The target is glutathione S-transferase GST-6.0 from Pseudomonadota.

Target sequence: MATDRRVTFFHAPNTRSSGVLVLLEELQAEYDLHLLRFATGEQRGSDYLDVNPMGKVPAIRHGDAVITEQAAVYMYLAELYPEQSLAPPPGDPRRGPYLRWMVYYGSCVEPAVVDKSLGRDGAERSRSPYGDYESVIWTIDRHWAQNPGPWWLGESFTAADALWGNAMHFLTHFKLIPPTPAITAYVTRFRERESVARALARDAEFARQLSG

Starting nanobody, numbered sequentially along its chain: EVQLLESGGGEVQPGGSLRLSCAASGFTENAEFESWYRQAPGKQREWVSTIFSDGITSYAESVKGRFTISRDNAKNTLYLQMSSLRAEDTAVYYCAKSPWKLEIIDFEFLVKLYWGQGTLVTVKP

Every structure and binding outcome here was predicted by computation, and none was measured.

## Round 1: Glu32 to Asp

One would expect the Glu32 to Asp variant to bind more weakly than the starting nanobody. In CDR1, Glu32 had hydrogen-bonded to target His169 and His173 and formed a salt bridge with Arg191. The shorter acid gave no reliable model, leaving the cause unclear, and was set aside.

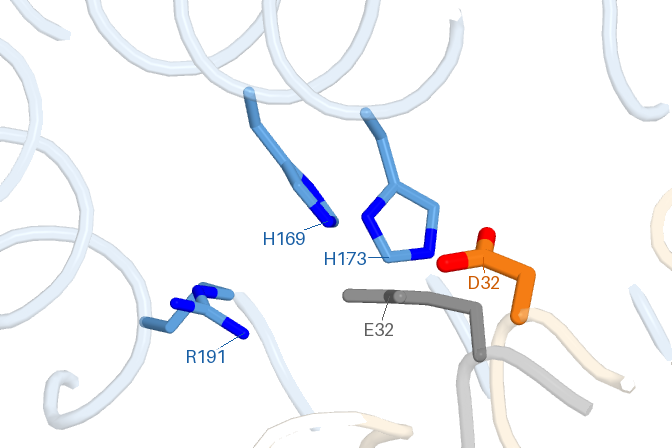
Glu32 to Asp, with the old side chain gray, the new one orange, and target His169, His173 and Arg191 blue. Here and below, any dashes link polar atoms that lie close in one sampled model; the text follows the consensus of the predictions, so the two can differ.

## Round 2: Ile56 to Val

In silico, Ile56 to Val in CDR2 raised affinity. Valine kept isoleucine's contacts with target Arg191 and Glu192 but gave up Thr188. Binder Asp54 now hydrogen-bonded to that threonine and leaned against target Arg191, perhaps because its smaller neighbor made room. This became the working design.

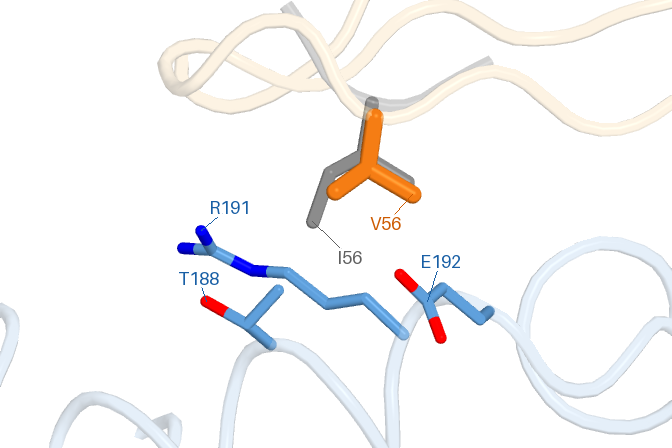
Ile56 to Val beside target Thr188, Arg191 and Glu192.

## Round 3: Phe52 to Trp, Ser53 to Asp

The predicted effect of Phe52 to Trp with Ser53 to Asp was strongly unfavorable. In CDR2, Phe52 had rested against target Arg191 and Leu200, while Ser53 only grazed Arg191. The variant could not be placed confidently and was dropped, with neither mutation yet identifiable as the cause.

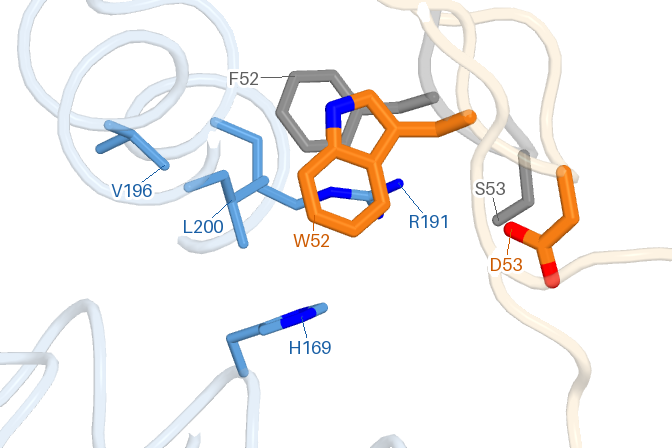
Phe52 to Trp and Ser53 to Asp, with target His169, Arg191, Val196 and Leu200.

## Round 4: Phe52 to Trp

Alone, Phe52 to Trp was computed to be sharply affinity-lowering. Again no dependable complex emerged, so tryptophan was enough to account for the previous loss. Its larger ring may not fit where phenylalanine met target Arg191 and Leu200. Phe52 stayed.

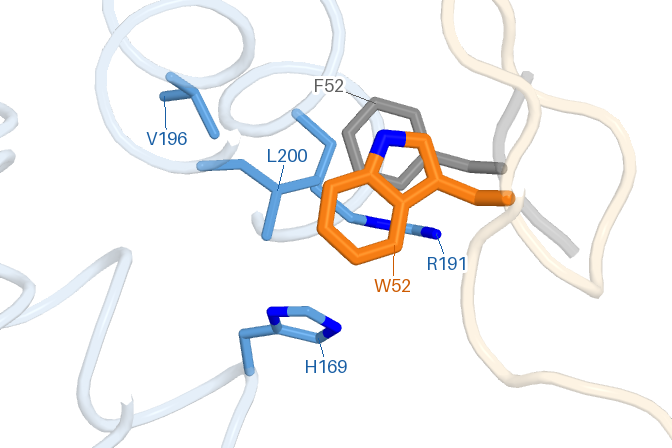
Phe52 to Trp near target His169, Arg191, Val196 and Leu200.

## Round 5: Glu32 to Asp

With Val56 now present, Glu32 to Asp was beneficial for predicted binding and was kept. Aspartate retained the salt bridge to target Arg191 and contact with both histidines, though it hydrogen-bonded only to His169. Binder Arg45 also came against target Arg208. These contacts do not explain the reversal from round 1, but the background evidently mattered.

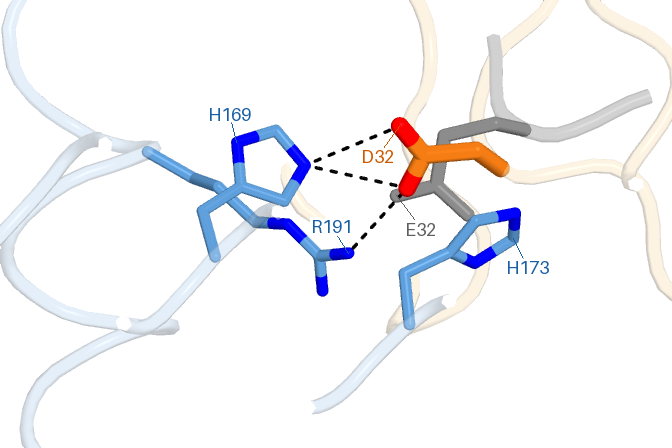
Glu32 to Asp beside target His169, His173 and Arg191.

## Round 6: Phe52 to Trp

One would expect Phe52 to Trp, retried alongside Asp32, to bind far more weakly than the working design. Phenylalanine now touched target His169 as well as Arg191 and Leu200, suggesting a snug site. Tryptophan yielded no trustworthy arrangement and was rejected.

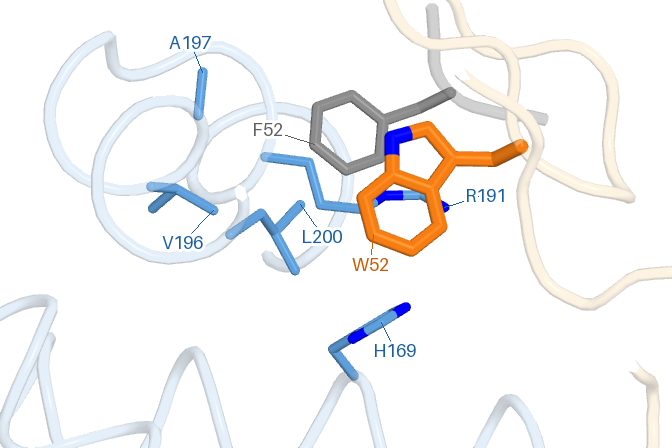
Phe52 to Trp among target His169, Arg191, Val196, Ala197 and Leu200.

## Round 7: Val111 to Gly

In silico, Val111 to Gly in CDR3 lowered affinity greatly. Valine had lain against target Asn14 and Phe174, with its backbone hydrogen-bonded to Asn14. Glycine removes the side chain and frees the backbone, which may have unsettled the loop in this background, though the model was too uncertain to tell. Val111 remained.

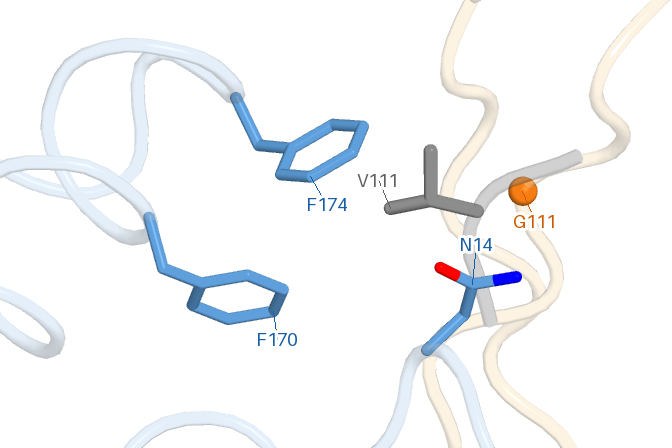
Val111 to Gly near target Asn14, Phe170 and Phe174.

## Round 8: Glu108 to Arg

The computed effect of Glu108 to Arg in CDR3 was highly unfavorable. Glutamate had touched target Thr15 and Phe38, formed a salt bridge with Arg16 and hydrogen-bonded to its backbone. Reversing the charge plausibly replaced attraction with repulsion, although no reliable structure showed this. The mutation was discarded.

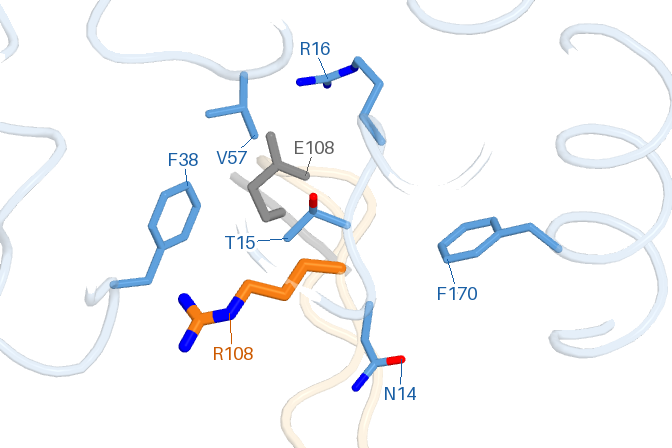
Glu108 to Arg with target Asn14, Thr15, Arg16, Phe38, Val57 and Phe170.

## Round 9: Ser53 to Asp, Leu110 to Ile

The variant combining Ser53 to Asp and Leu110 to Ile was predicted to be affinity-enhancing, and both were carried forward. Where serine had only brushed target Arg191, aspartate formed a salt bridge, joining binder Asp32 and Asp54 around that charge. CDR3 position 110 stayed marginal with either side chain. Binder Tyr37 also reached target Ala204, and binder Glu61 no longer sat close to the like-charged target Glu194. The new salt bridge is a likely contributor, but it was not tested alone.

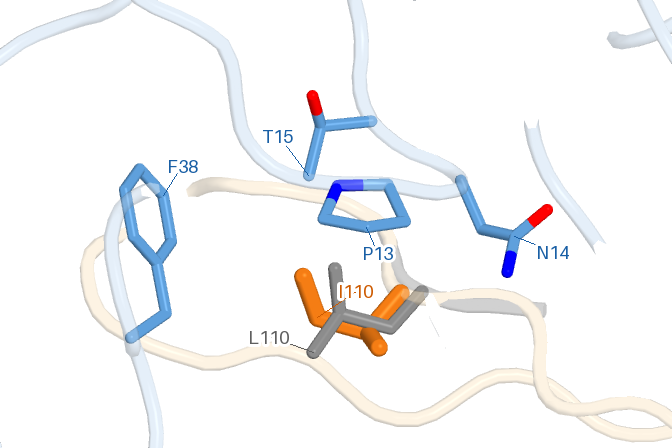
Leu110 to Ile near target Pro13, Asn14, Thr15 and Phe38.

## Round 10: Val111 to Gly

For modelled binding, Val111 to Gly was about neutral this time. Glycine lost valine's contacts with target Phe170 and Phe174 but kept the backbone hydrogen bonds to Asn14. Binder Ile105 and Ile110 settled against target Phe38 and Thr15, respectively, possibly compensating, although backbone hydrogen bonds to target Lys56 and Arg16 disappeared. The working design kept valine.

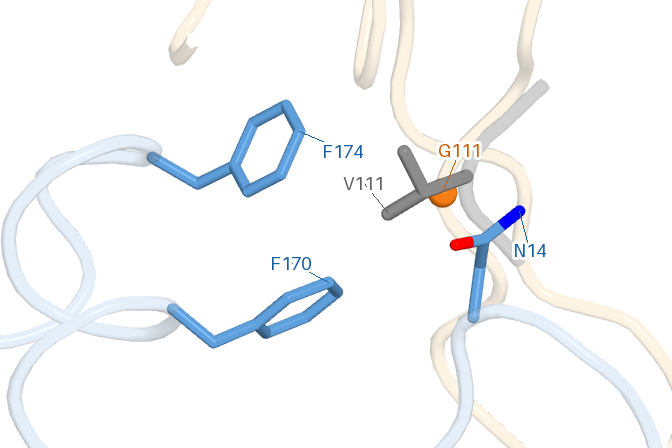
Val111 to Gly beside target Asn14, Phe170 and Phe174.

## Round 11: Phe33 to Tyr, Ile110 to Thr, Leu113 to Asn

One would expect the variant with Phe33 to Tyr, Ile110 to Thr and Leu113 to Asn to bind more tightly, and it became the working design. Each mutation added polarity with little change in contacts. Tyr33 in CDR1 still met target Leu200, Asn113 in CDR3 still met target Ala204, and Thr110 remained peripheral.

Elsewhere, binder Asp32 regained its hydrogen bond to target His173 and binder Trp47 touched target Arg198, while some other packing was lost and binder Glu61 again neared target Glu194. No single mutation can be credited.

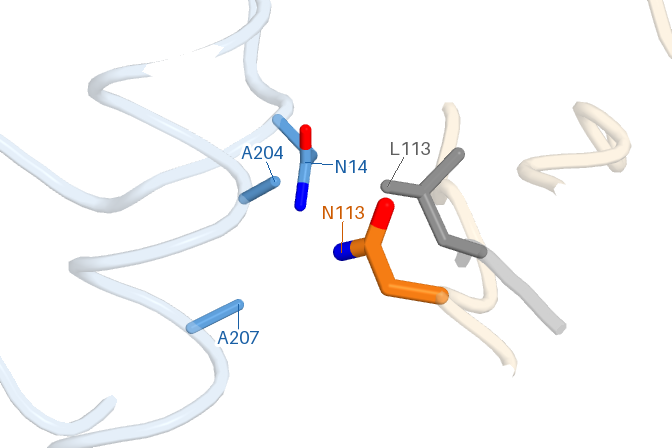
Leu113 to Asn near target Asn14, Ala204 and Ala207.

## Round 12: Lys101 to Glu

In silico, Lys101 to Glu in CDR3 left affinity essentially unchanged and was not adopted. Both side chains merely skimmed target Phe174, which may be why the charge reversal was tolerated. Nearby contacts shifted both ways: binder Leu102 gained target Phe170, while binder Trp100 lost target His169.

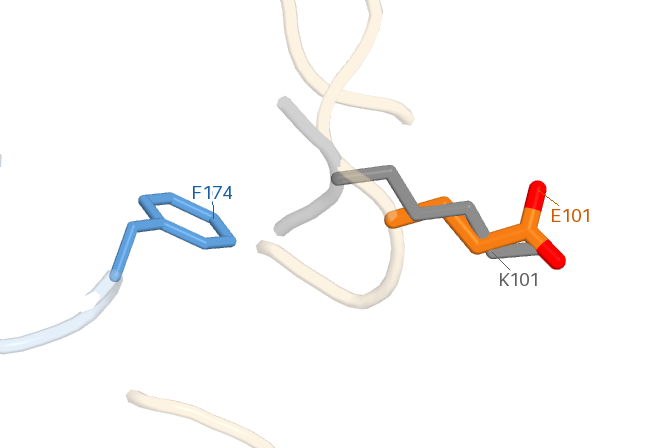
Lys101 to Glu beside target Phe174.

## Round 13: Phe52 to Trp, Lys101 to Glu

Together, Phe52 to Trp and Lys101 to Glu had a strongly unfavorable predicted effect and were dropped. Trp52 kept target His169, Arg191 and Leu200 but lost Ala197, and binder Asp54 stopped resting against target Arg191. Glu101 still hardly reached the target and had been neutral alone, which points to tryptophan as the cause.

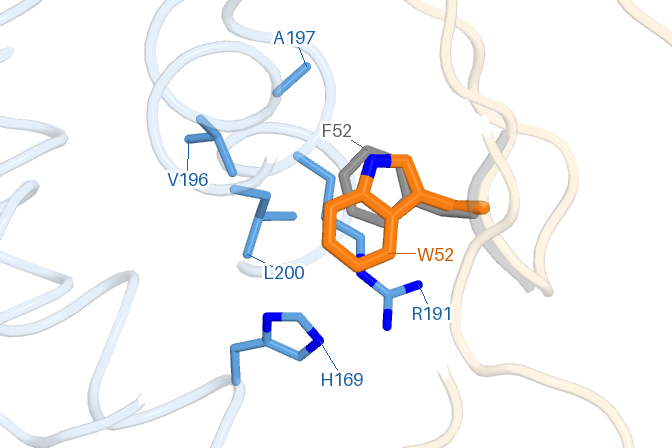
Phe52 to Trp with target His169, Arg191, Val196, Ala197 and Leu200.

## Round 14: Thr50 to Leu

Thr50 to Leu in CDR2 was modelled as roughly affinity-preserving. Threonine had scarcely reached target Ala197, whereas leucine sat against both Ala197 and Leu200. Binder Trp47 lost its contact with target Arg198, however, perhaps cancelling the gain. Thr50 was retained.

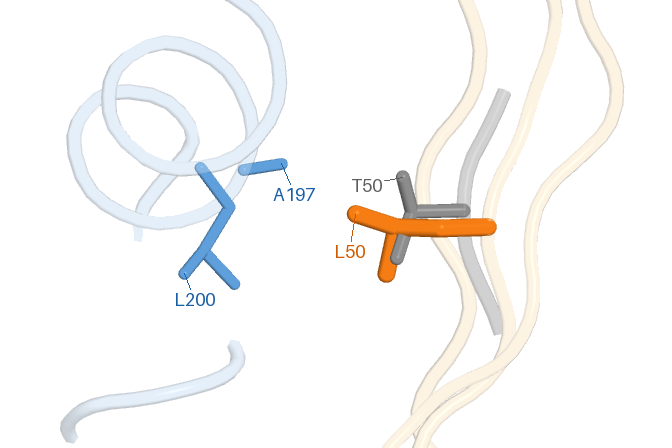
Thr50 to Leu beside target Ala197 and Leu200.

## Round 15: Asp106 to Tyr

For predicted binding, Asp106 to Tyr in CDR3 was about neutral and was not kept. Aspartate had grazed target Lys56, and tyrosine found no steady partner. New packing by binder Ile104 and Phe107 may have offset losses that included the salt bridge from binder Glu108 to target Arg16.

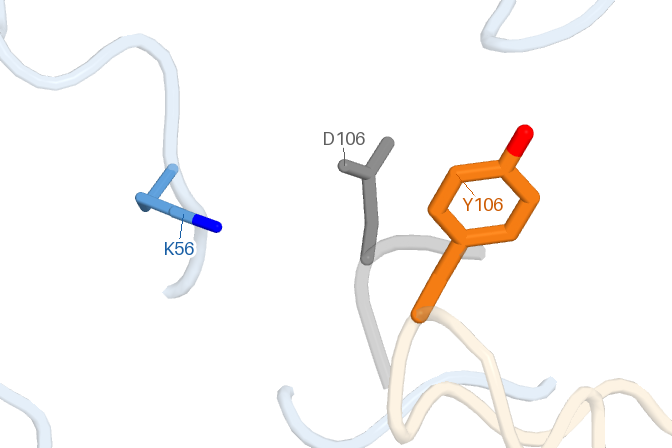
Asp106 to Tyr near target Lys56.

## The final design

The best design was that of round 11, predicted to bind far better than the start. It carried Glu32 to Asp, Phe33 to Tyr, Ser53 to Asp, Ile56 to Val, Leu110 to Thr and Leu113 to Asn.

Final sequence: EVQLLESGGGEVQPGGSLRLSCAASGFTENADYESWYRQAPGKQREWVSTIFDDGVTSYAESVKGRFTISRDNAKNTLYLQMSSLRAEDTAVYYCAKSPWKLEIIDFEFTVKNYWGQGTLVTVKP

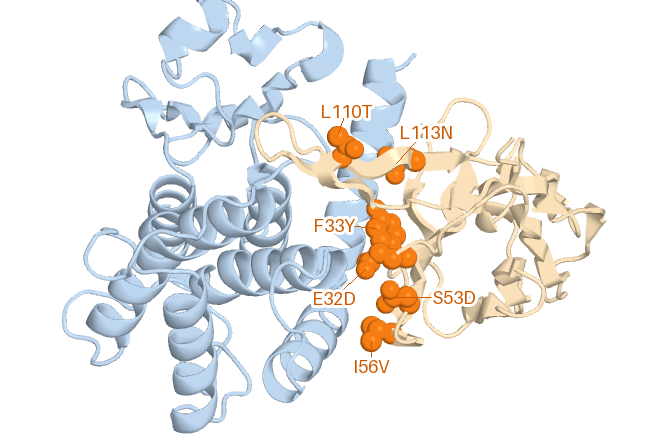
The final complex, with the target pale blue, the binder pale orange and side chains differing from the start as orange spheres.

The predictions favor acids at binder positions 32, 53 and 54 around target Arg191, with Asp32 also engaging target His169 and His173, and a compact valine at 56. They favor phenylalanine at 52 and glutamate at 108, facing target Arg16. Binder Trp47 and Trp100, never varied, supplied aromatic packing around target Ala197 and Phe174, respectively.

The models argue against tryptophan at 52 and arginine at 108, and make valine safer than glycine at 111. Extra bulk at 50 and the mutations at peripheral positions 101 and 106 brought no predicted gain.